# A minibinder for an Rv0428c-like SH3 domain

Target sequence: MERLQLGERVVIRYRLPNDTSDGLGPSLSDALGRLVELRPDAVVVQTRRGPVTIPHDAILLVKRVPPPPPPRGRTRPVDPPRPLA

Starting binder, 93 residues: SMTVDDDGSGIAPITVTDDKTGLATQWLPFFMPNPKDNGKSVVAEIKAIEGDEPMPTLALLPGKTRKEALEKAKAFIRKVAPGYLAAKEAAAQ

The two are predicted to dock like this:
């Protein structure tokens, strides 16, 4: 696991807080988005539903999620011209 | 046909590309110790990352080893990716 940097798109799997006192096993969640804060004790991931603050000790797994490759378009052998939109 | 891009580590997302259109989908396998046998085996949890939130868990695939679980994950992704690629192609038209 390498150092995380601000602006990276990541998925962080983390343990949810003890908001159920039933004694059930730990609840997990995943946050997909860009890292917007790196604190000594936590990170903040900006997700589509808003920022998620994850303490370092709740992090179970982190993956970098680079953008997918662009589509290639039609199957033509000739080099593609750059069409206007 | 489809190309599956996976470095075998389970760390990076798995990318499936439609060879005809060049469209791609990305997939996250998570490998966790299997709680049912105290971590003796491994579970691969498969999520698509084409949606931002929530990311639904599409499959939980137990394997005796991480390598076996990864192979099951890739097989599952090959099975379901055509539907995701077809939807992506339809949306682009």
């Amino acid at each position: 696991m390498e150092r995380l940097q601000l602006g990276e798109r990541v998925v962080i799997r983390y343990r949810l807080p003890n908001d159920t006192s039933d004694g059930l096993g730990p609840s997990l969640s995943d946050a997909l988005g860009r890292l917007v804060e790196l604190r000594p004790d936590a990170v903040v991931v900006q997700t589509r539903r808003g920022p998620v603050t994850i303490p370092h000790d709740a992090i179970l797994l982190v993956k970098r999620v680079p953008p997918p490759p662009p589509p290639r378009g039609r199957t033509r052998p000739v080099d593609p011209p750059r069409p206007l939109a | 046909s489809m190309t599956v891009d996976d470095d075998g580590s389970g760390i990076a997302p798995i990318t499936v590309t439609d060879d005809k259109t060049g469209l791609a989908t990305q997939w996250l396998p998570f490998f966790m110790p299997n709680p049912k046998d105290n971590g003796k085996s491994v579970v691969a949890e498969i999520k698509a990352i084409e949606g931002d939130e929530p990311m639904p868990t599409l499959a939980l695939l137990p394997g005796k080893t991480r390598k076996e679980a990864l192979e099951k994950a890739k097989a599952f992704i090959r099975k379901v990716a055509p539907g995701y690629l077809a939807a992506k192609e339809a949306a682009a038209q």

The target was the histone acetyltransferase Rv0428c-like SH3 domain-containing protein of Salana multivorans, possibly just one domain of it. At the binding site, its strands presented hydrophobic V11, L32, L61 and V62 among charged R9, R13, D30 and K63. Its loops added R48, R49 and a proline-rich stretch following V65.

All structures and outcomes here are a model's predictions, plausible but never checked by measurement. Each round mutated the binder and was compared with the baseline, the best design up to that point.

## The edges of the site

Round 1 made D52V in a binder loop, where the aspartate had formed a salt bridge with target R9 and rested against R48. The design ranked about the same, and the baseline stayed. The variant could not be placed confidently on the target, so how it coped without the salt bridge was unclear.

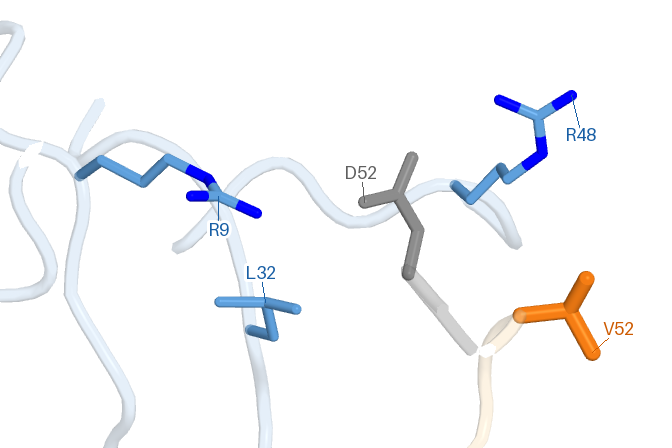
D52V laid onto the earlier pose near target R9, L32 and R48, with the old side chain gray, the new one orange and target residues blue. These views use one predicted model apiece and draw its polar contacts as dashes; only those that persist from model to model count as bonds in the text.

In round 2, T15Q replaced a threonine on the binder's second strand that had lain against target P69. Predicted affinity was essentially unchanged, and the mutation was not kept. The glutamine only grazed target P68 and P69, suggesting that a longer polar side chain had little to grip there.

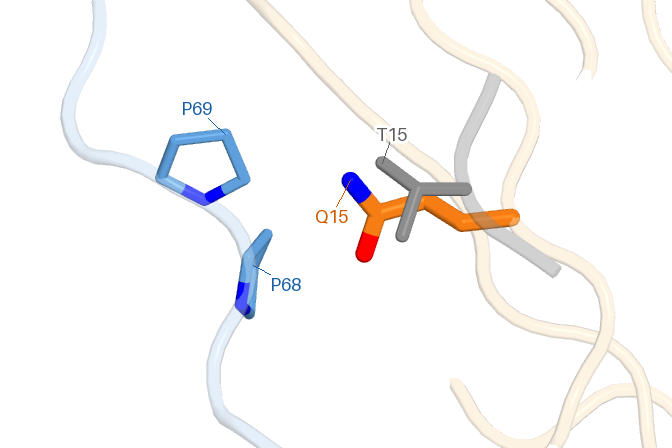
T15Q beside target P68 and P69.

## The binder's third strand and its neighbors

Round 3 combined A24L and F30Q on the third strand. A24 had touched target P69, while F30 had packed against target V11, R13, L61 and K63. The pair ranked worse and had no reliable pose. An amide is a poor substitute for a ring on a greasy surface, but either mutation could have been responsible.

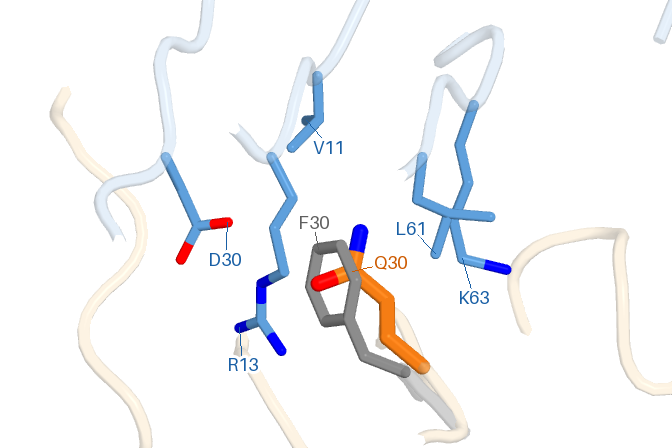
F30Q laid onto the earlier pose, with target V11, R13, D30, L61 and K63.

Round 4 paired F30E, at the same packed position, with K20S, at a loop lysine that had no stable target contact. Predicted affinity was lower, and the binding geometry was uncertain. Glutamate could in principle pair with target R13 or K63, but any such gain apparently failed to replace the ring's packing. A contribution from K20S could not be excluded.

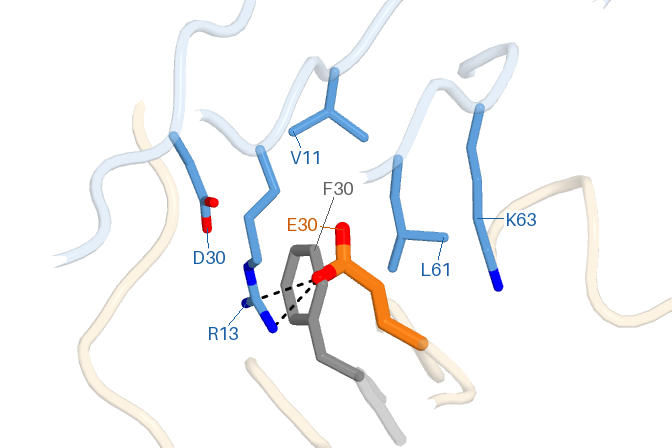
F30E among target V11, R13, D30, L61 and K63.

F30L alone, in round 5, exchanged the ring lying on that patch for a branched hydrocarbon. It ranked below the baseline, with no dependable pose. Hydrophobicity by itself seemed insufficient: a broad, flat ring can cover both aliphatic residues and the long stems of arginine and lysine.

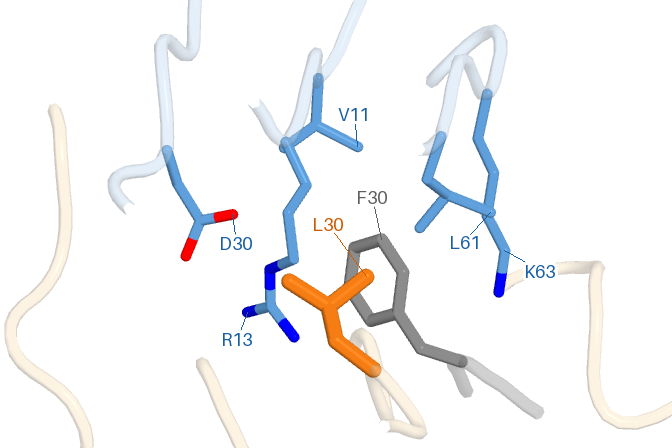
F30L with target V11, R13, D30, L61 and K63.

Round 6 joined F30M to M55I, which altered a loop methionine that had packed on target V11 and L32. The result was lower predicted affinity and an unresolved pose. Both mutations reshaped hydrophobic contacts around target V11, so their effects could not be separated.

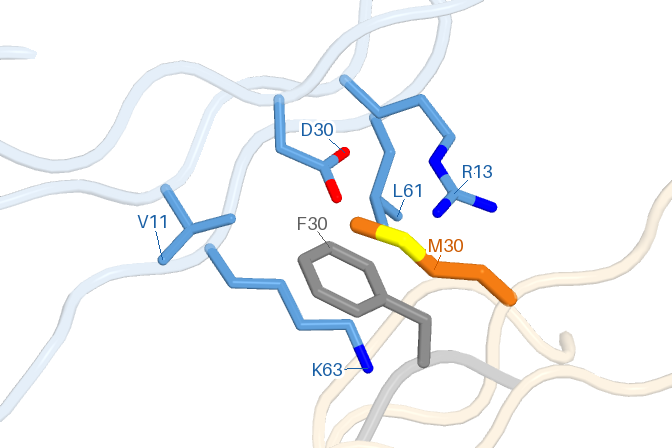
F30M near target V11, R13, D30, L61 and K63.

Round 7 introduced Q26S. The glutamine had hydrogen-bonded to the backbone of target P66 and leaned on P68. This variant ranked worse. Its placement was uncertain, but serine was probably too short for either job. Prolines lack a backbone NH, so a side chain able to reach their carbonyls and donate a hydrogen bond suits such a stretch.

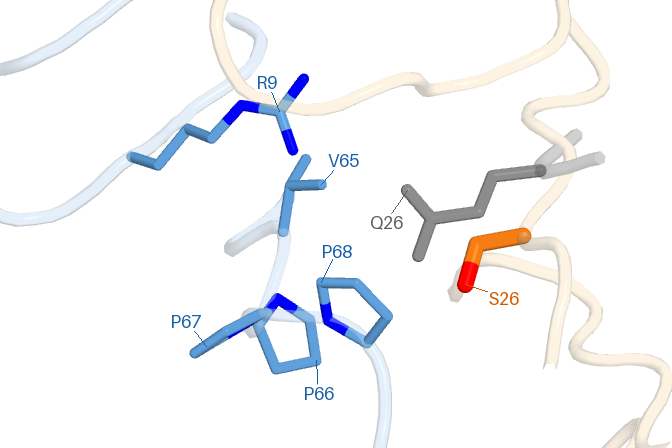
Q26S with target R9 and V65 through P68.

In round 8, L23M changed a leucine resting on target P71, and E45M removed a fourth-strand glutamate that had paired with target R13. Predicted affinity fell, and no trustworthy pose emerged. The lost salt bridge was a plausible cause, although L23M was never tested separately. The starting design remained the baseline.

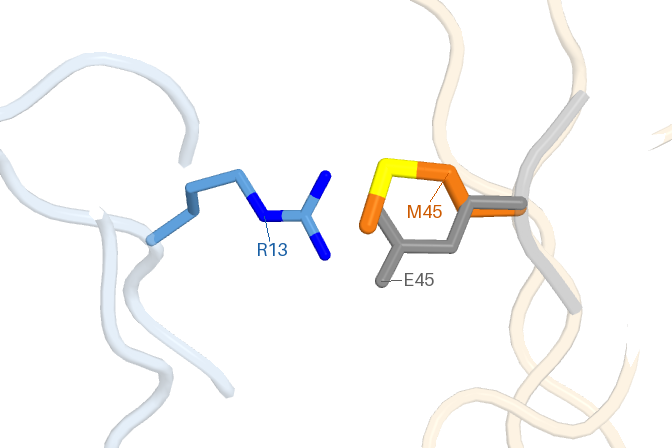
E45M laid onto the earlier pose beside target R13.

## The loop facing target L32

Round 9 made P54L at a binder loop proline with no steady hold on the target. Predicted affinity was far higher, and this design became the baseline. The leucine packed against target V11, D30 and L32, while binder K47 stopped packing on D30. Leucine probably reached hydrophobic surface that the compact proline had left uncovered, and removing proline may also have let the loop adjust.

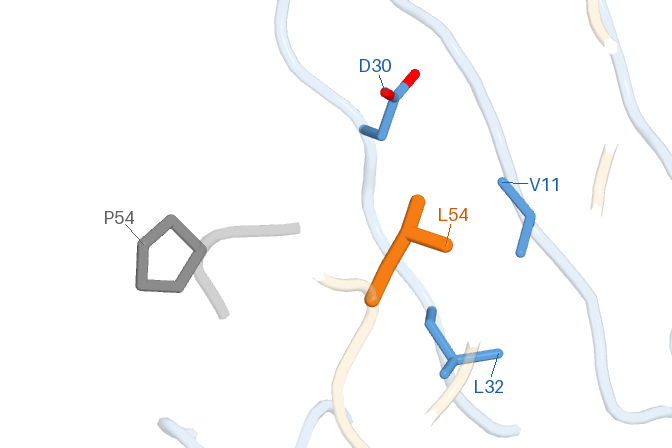
P54L against target V11, D30 and L32, with the old binder laid onto the new pose.

Round 10 combined G51Q and D52V in the same loop. G51 had made a backbone hydrogen bond to target R9, and D52 a salt bridge with it. The design ranked worse and was set aside. Q51 preserved the backbone bond, while V52 packed on target R48 with no salt bridge. Because D52V had been neutral on the earlier baseline, the cost might have come from losing glycine's flexibility, or from the charge mattering more in the altered loop.

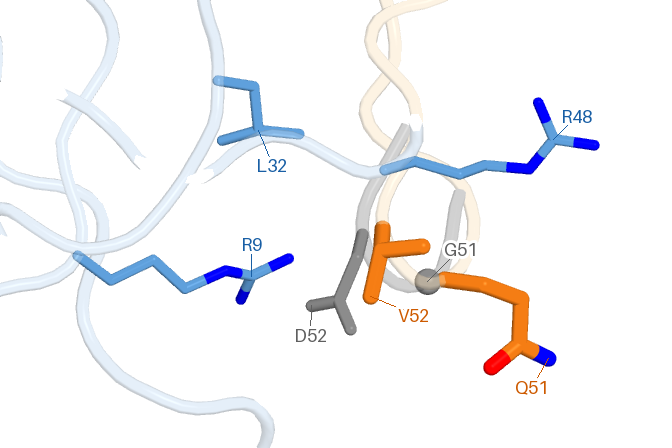
G51Q and D52V near target R9, L32 and R48.

E53Q, in round 11, neutralized a glutamate that only brushed target L32, R48 and R49. Predicted affinity dropped. The glutamine retained just a faint contact with L32. Since the two side chains are nearly the same size, the likely loss was attraction to the arginines, which can operate without tight packing.

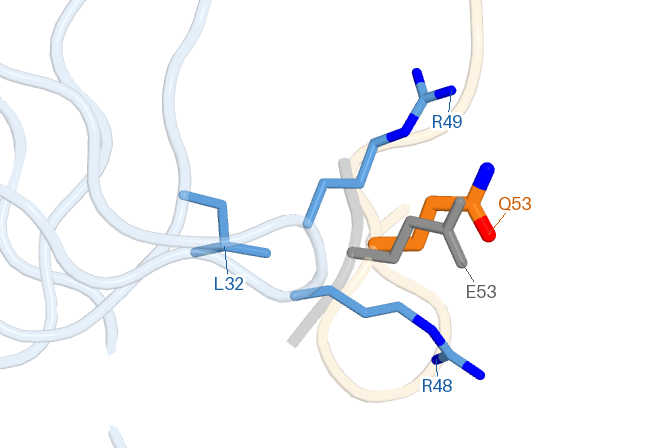
E53Q with target L32, R48 and R49.

Round 12 brought together A24T and L54R. On this baseline A24 had no persistent target contact, whereas L54 lay on target V11, D30 and L32. The variant ranked far worse and could not be posed with confidence. Arginine would have put a charge on a largely hydrophobic patch of an already basic target, despite the nearby D30. That made L54R the likelier cause, though it was not isolated.

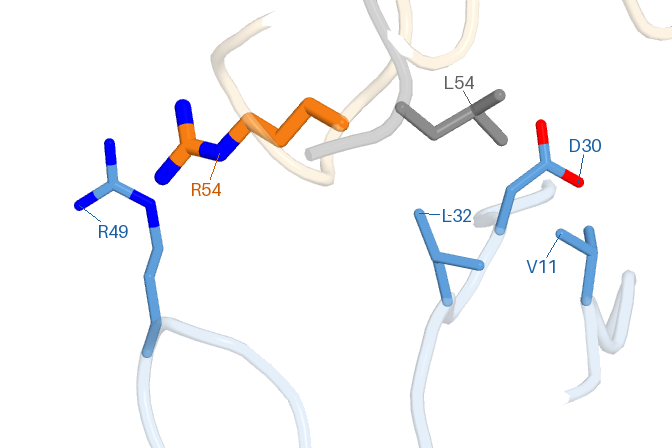
L54R laid onto the earlier pose, with target V11, D30, L32 and R49.

## Around target K63 and V65

Round 13 tried F30M by itself, on the baseline carrying P54L, where the ring packed on target R13, L61 and K63. Predicted affinity was lower. Methionine kept contact with R13 and L61 but not K63, which binder L28 now touched. As with leucine, a nonaromatic side chain seemed to cover this patch less well.

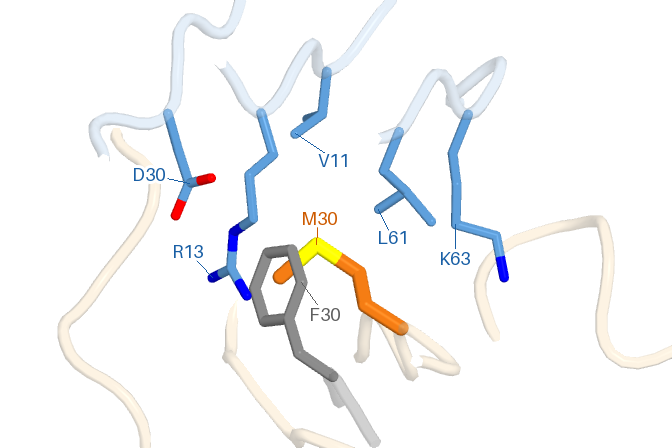
F30M among target V11, R13, D30, L61 and K63.

In round 14, P13V replaced a second-strand proline that had packed on target V65. The design ranked better and took over as the baseline. Valine touched both target K63 and V65. Binder D5 and D7 gained salt bridges with K63, and binder I11 gained packing on target V11, while the backbone hydrogen bonds from binder G10, I11 and P29 to K63 disappeared. Valine suits a strand better than proline does, and the benefit may have come from this wider rearrangement as much as from its own packing.

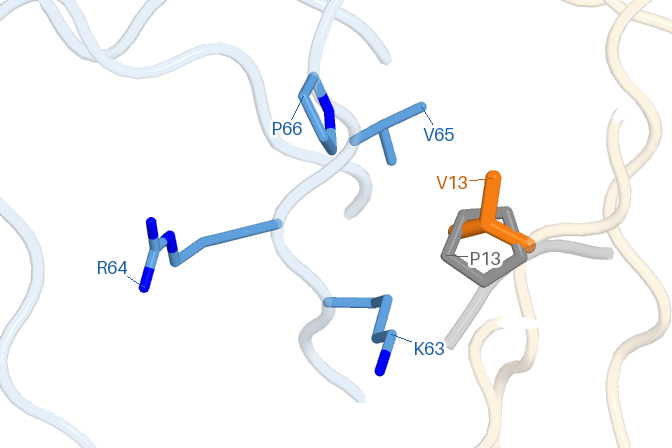
P13V beside target K63, R64, V65 and P66.

Round 15 made T15R, at a threonine that by then had no consistent contact with the target. Predicted affinity was far lower, and the pose was uncertain. Direct contacts did not explain the result. Since uncharged glutamine had been tolerated earlier, repulsion from the arginine-rich target was one possibility.

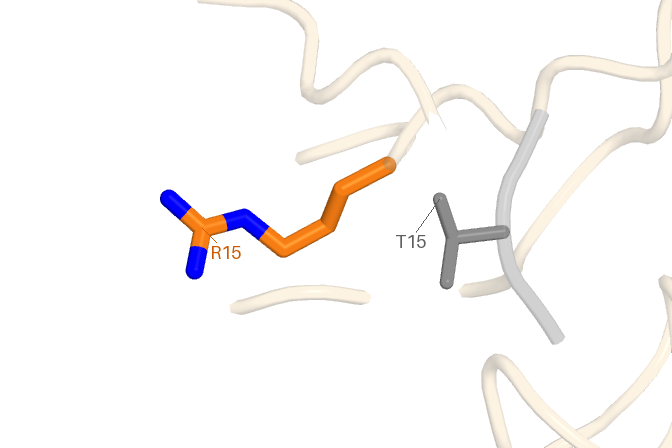
T15R laid onto the earlier pose, with no target residue close enough to be drawn.

Round 16 paired S9N with W27F. The loop serine had barely reached target V62 and K63, and the third-strand tryptophan had no steady target contact. The pair ranked better and was carried into the baseline. N9 merely skimmed target R3, and F27 still made no stable contact. The interface therefore offered no clear explanation, and neither mutation could be credited alone.

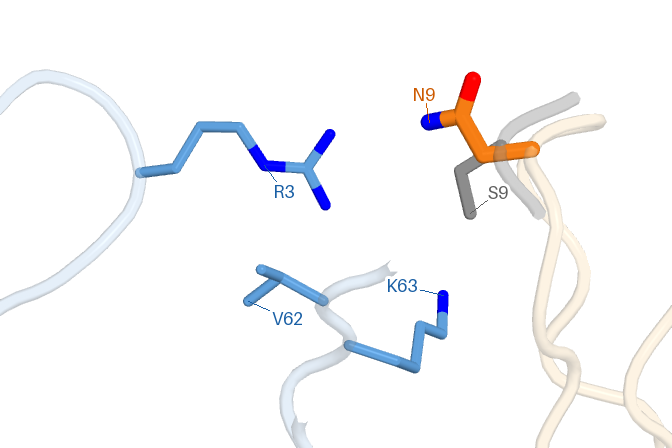
S9N near target R3, V62 and K63.

Round 17 combined I11L and L54F. Binder I11 had packed against target V11, L61, V62 and K63, and L54 against target D30 and L32. This design ranked far worse and was discarded. L11 held only L61 and K63, and binder L28 lost target V65. F54 touched V11 as well as D30 and L32, and binder G51 gained a backbone hydrogen bond to target R9. Isoleucine's branching may have fitted better, or the ring may have been too bulky for the loop; the paired change left this open.

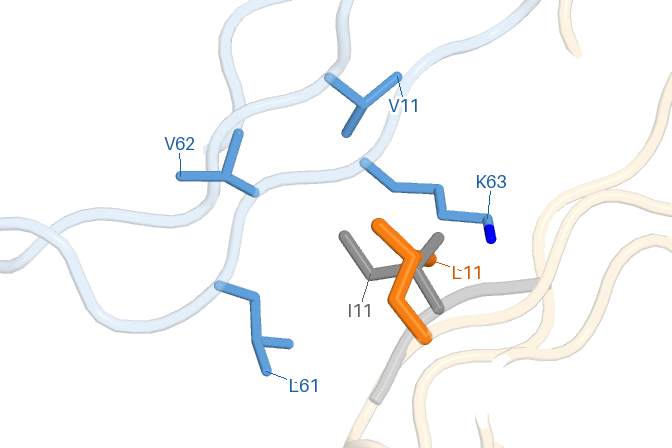
I11L against target V11, L61, V62 and K63.

## The assembled interface

The best design was that of round 16, carrying S9N, P13V, W27F and P54L. It ranked far better than the start, and its interface was predicted with confidence.

Final sequence: SMTVDDDGNGIAVITVTDDKTGLATQFLPFFMPNPKDNGKSVVAEIKAIEGDELMPTLALLPGKTRKEALEKAKAFIRKVAPGYLAAKEAAAQ

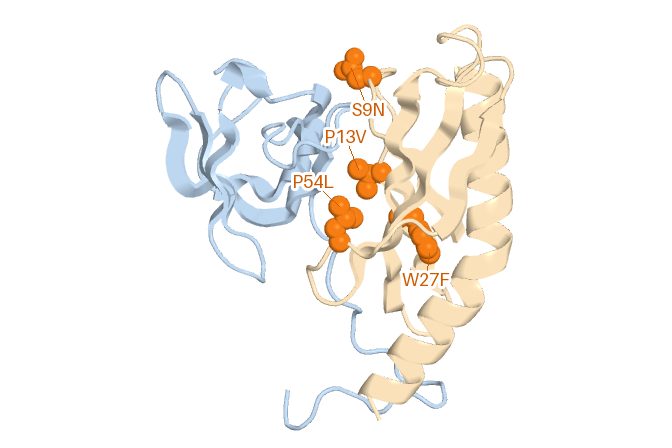
The final complex, with the target pale blue, the binder pale orange and side chains differing from the start as orange spheres.

The predictions favored well-fitted hydrophobic side chains at the center of the site. These were leucine at binder position 54 against target D30 and L32, phenylalanine at 30 over target V11 and R13, and valine at 13 against target K63 and V65. Binder I11 also appeared worth keeping, on less direct evidence. Along the target's prolines, the model preferred glutamine at binder position 26, long enough to reach the P66 backbone.

Around this core, the favored design met the target's positive charges with acids: binder D5 and D7 with K63, E45 with R13, D52 with R9 and E53 with R49. Of these, only E53 showed its value in a single mutation.

The predictions argued against the original prolines at binder positions 13 and 54, nonaromatic replacements at 30, serine at 26, neutralizing E53 and arginine at 15. Arginine or phenylalanine at 54 also looked unfavorable, though each was tested only alongside another mutation.